User: How does an antibody grip a surface where charged side chains crowd around exposed hydrophobic ones? The target is an HNH nuclease domain-containing protein from Enterobacteriaceae.

Target: MTNIERLERCADIMRRKWIYDPETGLLFSRETKDVLKGSMTNKGHLLVTVREGEFKVTLTYQKACYVYTYGAYDETLYEVHHVNLNKQDNRIKNLRLMPKEQHRLIHKNVRKLIRLGHTQWLQQQVIEASL

Starting Fv: VH: QVQLVQSGAEVKKPGASVKVSCKAFGYTDTDYVIHWVRQAPGQGLEWVGWINPENGVTRYAQKFQGRVTMTRDTSISTAYMELSRLRSDDTAVYYCAREVYDDGANYFAYWGQGTMVTVSS VL: DIQMTQSPSSVSASVGDRVTIACQASQSIDDFLNWYQQRPGKAPQLLIYKASTLQSGVPSRFSGSGSGTDFTLTINSLQPEDFATYYCQQLFSFPFTFGGGTKLEIK

The two are predicted to dock like this:
Amino acid sequence: MTNIERLERCADIMRRKWIYDPETGLLFSRETKDVLKGSMTNKGHLLVTVREGEFKVTLTYQKACYVYTYGAYDETLYEVHHVNLNKQDNRIKNLRLMPKEQHRLIHKNVRKLIRLGHTQWLQQQVIEASL
Amino acid sequence: QVQLVQSGAEVKKPGASVKVSCKAFGYTDTDYVIHWVRQAPGQGLEWVGWINPENGVTRYAQKFQGRVTMTRDTSISTAYMELSRLRSDDTAVYYCAREVYDDGANYFAYWGQGTMVTVSS
Amino acid sequence: DIQMTQSPSSVSASVGDRVTIACQASQSIDDFLNWYQQRPGKAPQLLIYKASTLQSGVPSRFSGSGSGTDFTLTINSLQPEDFATYYCQQLFSFPFTFGGGTKLEIK
Repeated sequence: MTNIERLERCADIMRRKWIYDPETGLLFSRETKDVLKGSMTNKGHLLVTVREGEFKVTLTYQKACYVYTYGAYDETLYEVHHVNLNKQDNRIKNLRLMPKEQHRLIHKNVRKLIRLGHTQWLQQQVIEASL
Repeated sequence: QVQLVQSGAEVKKPGASVKVSCKAFGYTDTDYVIHWVRQAPGQGLEWVGWINPENGVTRYAQKFQGRVTMTRDTSISTAYMELSRLRSDDTAVYYCAREVYDDGANYFAYWGQGTMVTVSS
Repeated sequence: DIQMTQSPSSVSASVGDRVTIACQASQSIDDFLNWYQQRPGKAPQLLIYKASTLQSGVPSRFSGSGSGTDFTLTINSLQPEDFATYYCQQLFSFPFTFGGGTKLEIK
């Protein structure tokens, strides 16, 4: 099974089992309406697991939200980026699919601005100009 | 099988509150989310919100956020919708509906008879 | 919010006619679309869920089709009891929005 086929199957399963609310960035169970809270990584990303029978795939919450909305993408070339840098803000308007190299450069530049003491407003302007 | 019976019609003045009840009768074999849907005279259907009666969790349409409260009393199988600071454009028939979930499908299988709420000075 | 646009807003037809009612979503909702019938003075009743599945007890002259953004409800061989207003509803994402309705008047 290719990575594209795996993400397409994830999208199908997620849409059958979950509701994504693009304005709050939250996933909900279709059956119980409970919010899927996810589990947090050491770096502050949330994770969710797509499961049906023996199929089991763990995704970052932002990847789940993006794939739910737009379907599969080539994970070797692209990453899902949080535009406002808040790793828990998974509203669809805060998610962009971005080439991996561009994504790395944005984070490098933001880290440099933080080291130099620049305000978060200026950091955000640099990010938006790079998109 | 499942029957939803709502409280009777209400006439209210602007600024008042109204509380509509929805009592379930008959066999139930799963937990059901209760939705509230309103219909102004001559108009279409407008979703107000839902409550999960098992745990009391709610969600409201943004238009009603801050003015609507949905509650339940599981001991008598009854859901409630309270709407405050009533305006004349809140005049509508208010329906409760019970959702069914079946392997990826959600649908409102059972509807109450409706409760007319009239807001007039 | 996902907007649901129904057309036409009203239609007049004769008994025995085939009637088609359209519903369009502002974005893809896959097949998470339901159809309801509301007779005058009555609560809505479910006809079709998941775009094309008939609810138990609904006559076979009703059918639904579509996925993505474009959906249709078809009534074959229209009967006098089909005089009603028909609503589509999406259940893909919150809020669960309804279409504006299509009033079917029988000549």

Reply: It must cover the greasy groups while compensating any charges it takes out of water. All structures and binding effects here are predicted, not measured. Numbering is sequential along each chain; binder residues are marked heavy or light, and the rest are the target's. Each design builds on the best so far, called the reference.

User: Change N to D at heavy 106, which hydrogen-bonds to R30, and F to V at light 32, which rests against R15 and R30. Which way does binding move?

Reply: Sharply downward, in the prediction. No reliable pose emerges. Both changes disturb R30's partners, so either could be responsible.

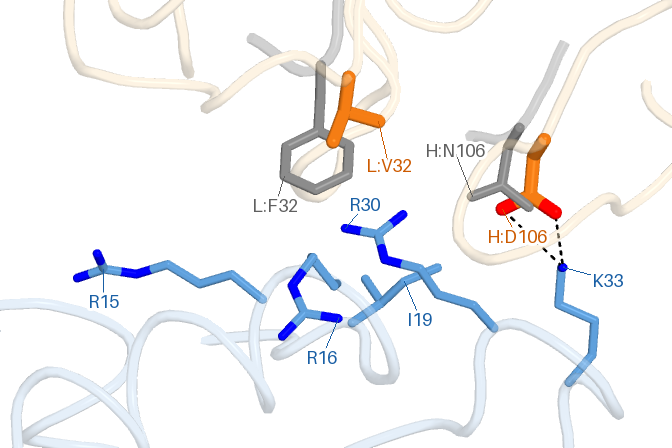
Heavy 106 N to D and light 32 F to V near R15 and R30, with old side chains gray, new ones orange and target residues blue. In every panel, a dashed line is a polar contact in that particular model; only those that persist from model to model count as bonds in the text.

User: Try E to L at heavy 99, which salt-bridges K33, and N to L at heavy 106, R30's partner. Which binds more tightly, this or the reference?

Reply: The reference, by a wide predicted margin. The variant's placement is uncertain, but leucine can supply neither polar interaction.

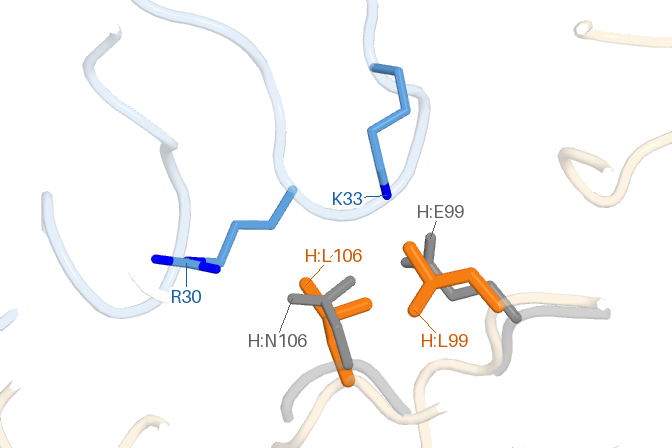
Leucines at heavy 99 and 106, overlaid on the reference pose near R30 and K33.

User: R to M at heavy 59, which salt-bridges D21, with F to I at light 94, which touches I19 and F28: good idea or bad?

Reply: Neither, really; modelled binding holds steady, and the reference stays. Methionine meets F28, while isoleucine contacts I19, D21 and F28. That packing may offset the lost bridge.

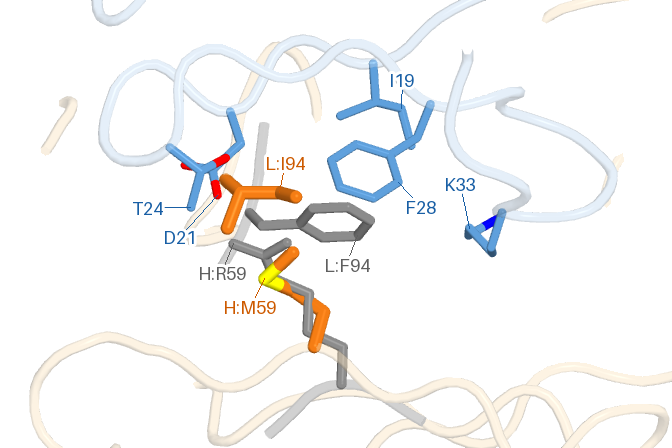
Heavy 59 R to M and light 94 F to I beside I19, D21 and F28.

User: Change D21's partner, heavy 59, from R to N, and R30's partner, heavy 106, from N to R. Does this retain less affinity?

Reply: Yes, far less is predicted, with no dependable pose. Arginine might crowd or repel R30 and K33, though the loss of the D21 bridge could contribute.

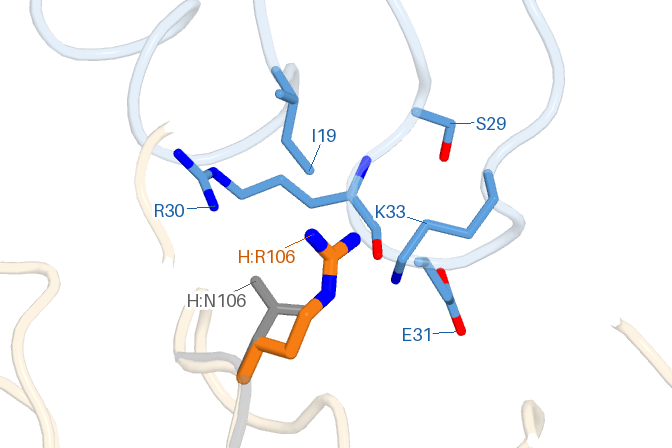
Heavy 106 N to R, overlaid on the reference pose near R30 and K33.

User: Heavy Y101 hydrogen-bonds to R16's backbone and lies against R30 and E31; light L91 bonds to R30 through its own backbone. Is changing both to D favourable?

Reply: Strongly unfavourable, as computed. The complex is too uncertain to read, but a short acid at heavy 101 plausibly sacrifices packing and repels E31. Neither change is isolated.

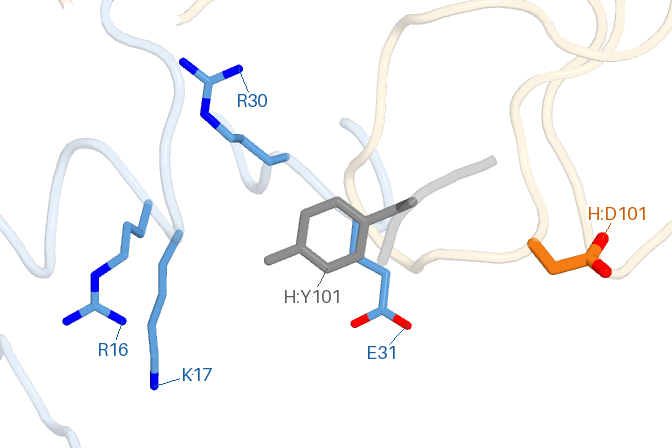
Heavy 101 Y to D, overlaid on the reference pose near R16, R30 and E31.

User: Does binding survive Y to F alone at heavy 101, with its R16, R30 and E31 contacts?

Reply: Not intact; it is predicted to weaken. The ring still meets R30 and E31, but the R16 bond goes, as do polar contacts elsewhere to R15, Y20 and R30. The hydroxyl may steady this particular interface.

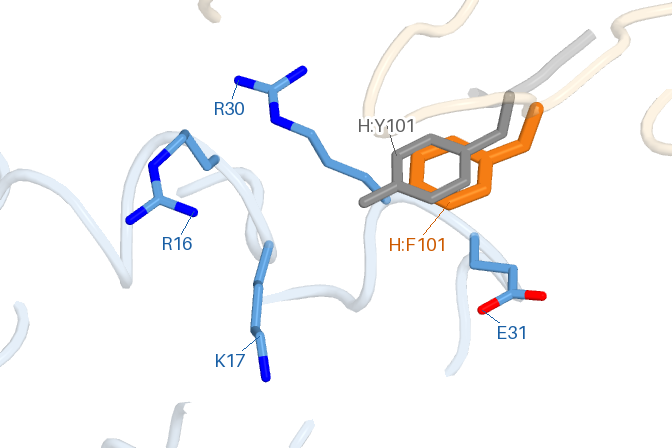
Heavy 101 Y to F beside R16, R30 and E31.

User: Take D to F at heavy 29, which has no lasting target contact, and L to D at light 91, whose backbone bonds to R30. Which direction does binding go?

Reply: Upward: predicted binding improves greatly, making this the reference. Light D91 keeps the backbone bond and adds a salt bridge to R30, while heavy F29 still lacks steady contact. Light F92 and light F94 gain backbone bonds to Y68 and Y20, as heavy N55 and light S93 lose their hydrogen bonds. Pairing R30's charge is the likeliest explanation, although the two changes cannot be separated.

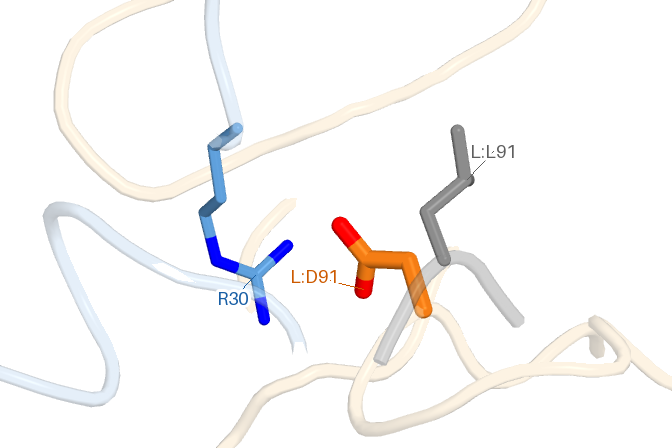
Light 91 L to D beside R30.

User: Now E to Q at heavy 99, K33's salt-bridge partner, and N to D at heavy 106, which bonds to R30. Which binds more tightly?

Reply: The reference is expected to, by far. Heavy Q99 bonds to R30's backbone and heavy D106 bridges R30 and K33, but light D91 loses its bridge. Heavy D103 pairs with R16 yet approaches the like-charged E52. The new acid may displace better-placed partners.

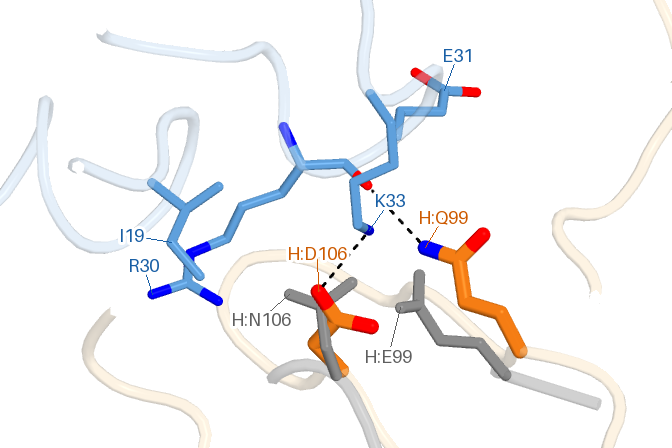
Heavy 99 E to Q and heavy 106 N to D near R30 and K33.

User: W to Q at heavy 50, which leans on K33, plus D to Q at light 91, which bridges R30: good idea or bad?

Reply: Bad idea; modelled binding drops steeply, leaving no trustworthy pose. Losing aromatic cover and a charge pair could both matter.

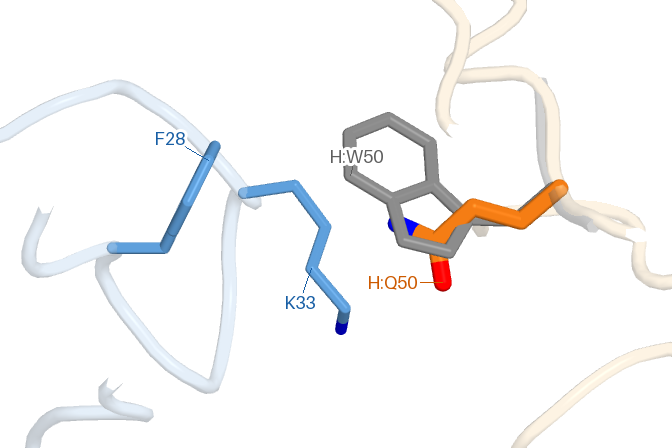
Heavy 50 W to Q, overlaid on the reference pose near F28 and K33.

User: Heavy 33 also touches K33. Does V to Y there retain less affinity?

Reply: No, predicted affinity is about the same, so valine stays. Tyrosine keeps the K33 contact and bonds to T32's backbone, but heavy N52 and heavy Y101 lose their bonds to T32 and R16, suggesting an even trade.

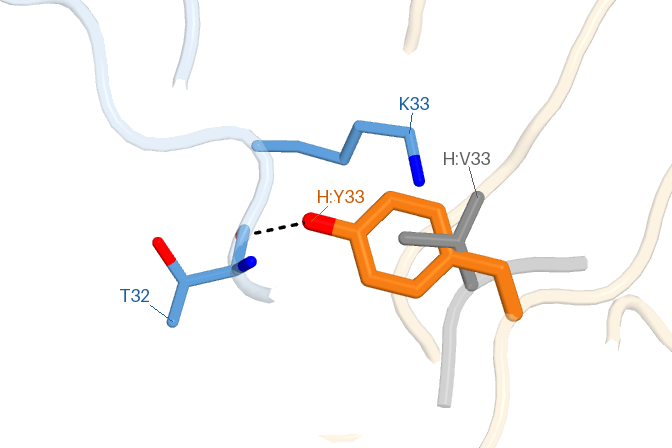
Heavy 33 V to Y beside T32 and K33.

User: Heavy N106 bonds to R30; light F94 touches I19, D21, F28 and K33 and pairs backbones with Y20. Is changing both to G favourable or unfavourable?

Reply: Very unfavourable in the prediction, with no settled pose. Removing both side chains probably leaves gaps and loosens the loops.

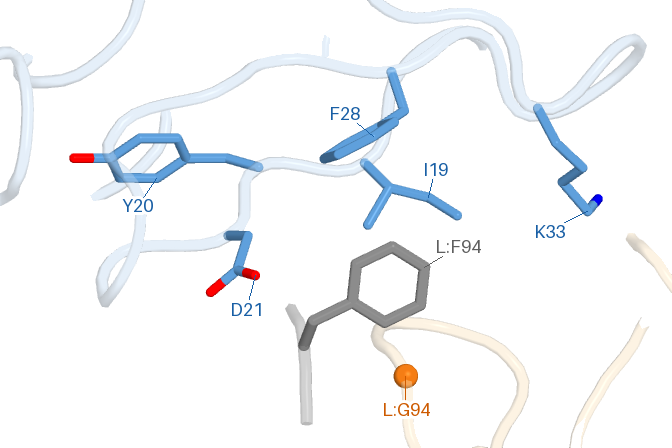
Light 94 F to G near I19, Y20 and F28.

User: Does binding survive V to T at heavy 33, against K33, intact?

Reply: Yes, essentially intact as modelled, and the reference stands. Threonine only grazes K33, suggesting that this contact contributes little.

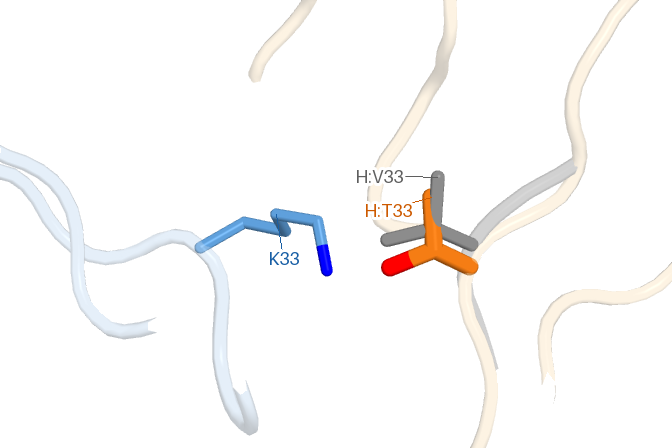
Heavy 33 V to T beside K33.

User: Change F to L at light 94, amid I19, D21, F28 and K33. Which way does binding move?

Reply: Upward: computed binding improves, and this becomes the reference. Leucine gives up K33 but keeps the other contacts and the Y20 bond, while heavy D103 gains a bridge to R16. A smaller hydrophobe may fit more comfortably.

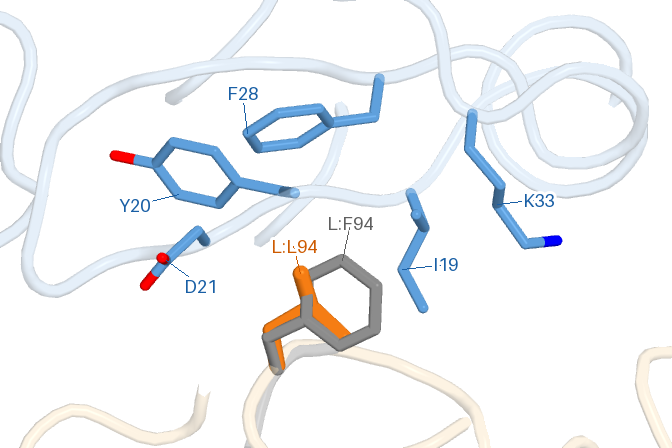
Light 94 F to L beside I19, D21 and F28.

User: Compare Y to L at heavy 101, which bonds to R16 and contacts R30 and E31, with the reference. Which binds more tightly?

Reply: Neither; the predictions look equivalent, so tyrosine stays. Leucine preserves the packing, though the loop loses its R16 links and one bond to R30. The contacts don't explain why leucine is tolerated here when phenylalanine is costly in the starting design.

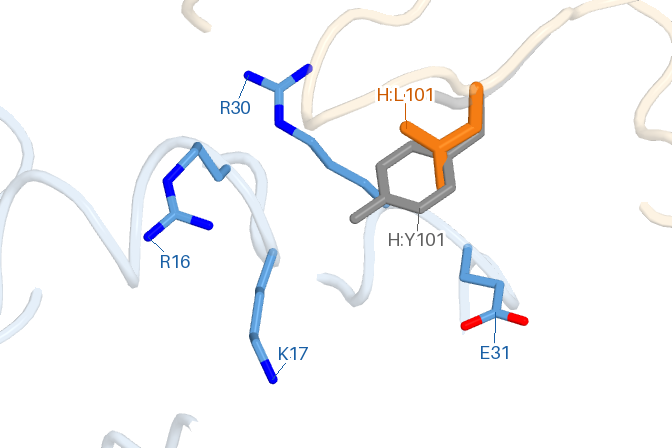
Heavy 101 Y to L beside R16, R30 and E31.

User: Which design is best overall, and what does this target want?

Reply: The one carrying D to F at heavy 29, L to D at light 91 and F to L at light 94. It is predicted to bind far better than the start, with a confidently modelled interface.

Its sequence: VH: QVQLVQSGAEVKKPGASVKVSCKAFGYTFTDYVIHWVRQAPGQGLEWVGWINPENGVTRYAQKFQGRVTMTRDTSISTAYMELSRLRSDDTAVYYCAREVYDDGANYFAYWGQGTMVTVSS VL: DIQMTQSPSSVSASVGDRVTIACQASQSIDDFLNWYQQRPGKAPQLLIYKASTLQSGVPSRFSGSGSGTDFTLTINSLQPEDFATYYCQQDFSLPFTFGGGTKLEIK

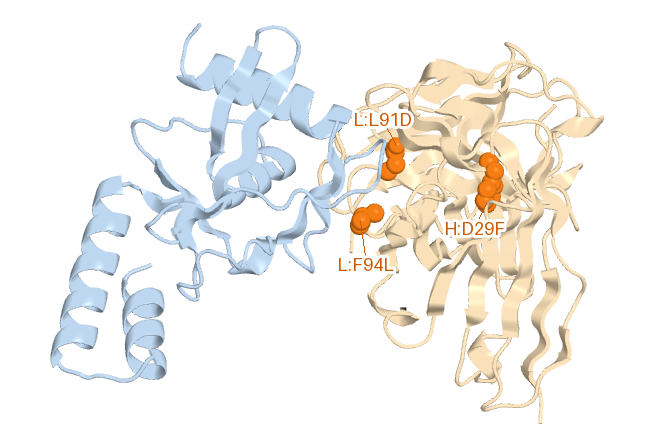
The final complex, with the target pale blue, the binder pale orange and side chains differing from the start as orange spheres.

The predictions favour surrounding R30 with an acid at light 91, asparagine at heavy 106, phenylalanine at light 32 and tyrosine or leucine at heavy 101. They favour glutamate at heavy 99 and tryptophan at heavy 50 against K33, and a hydrophobe at light 94, preferably leucine, against I19 and F28. Heavy 33 is tolerant.

They argue against stripping these charge pairs, cutting packing residues down to very small side chains, or putting an acid at heavy 101. Every design replacing heavy N106 fares far worse, though each carries a second change; like most of these preferences, that one is inferred from paired changes.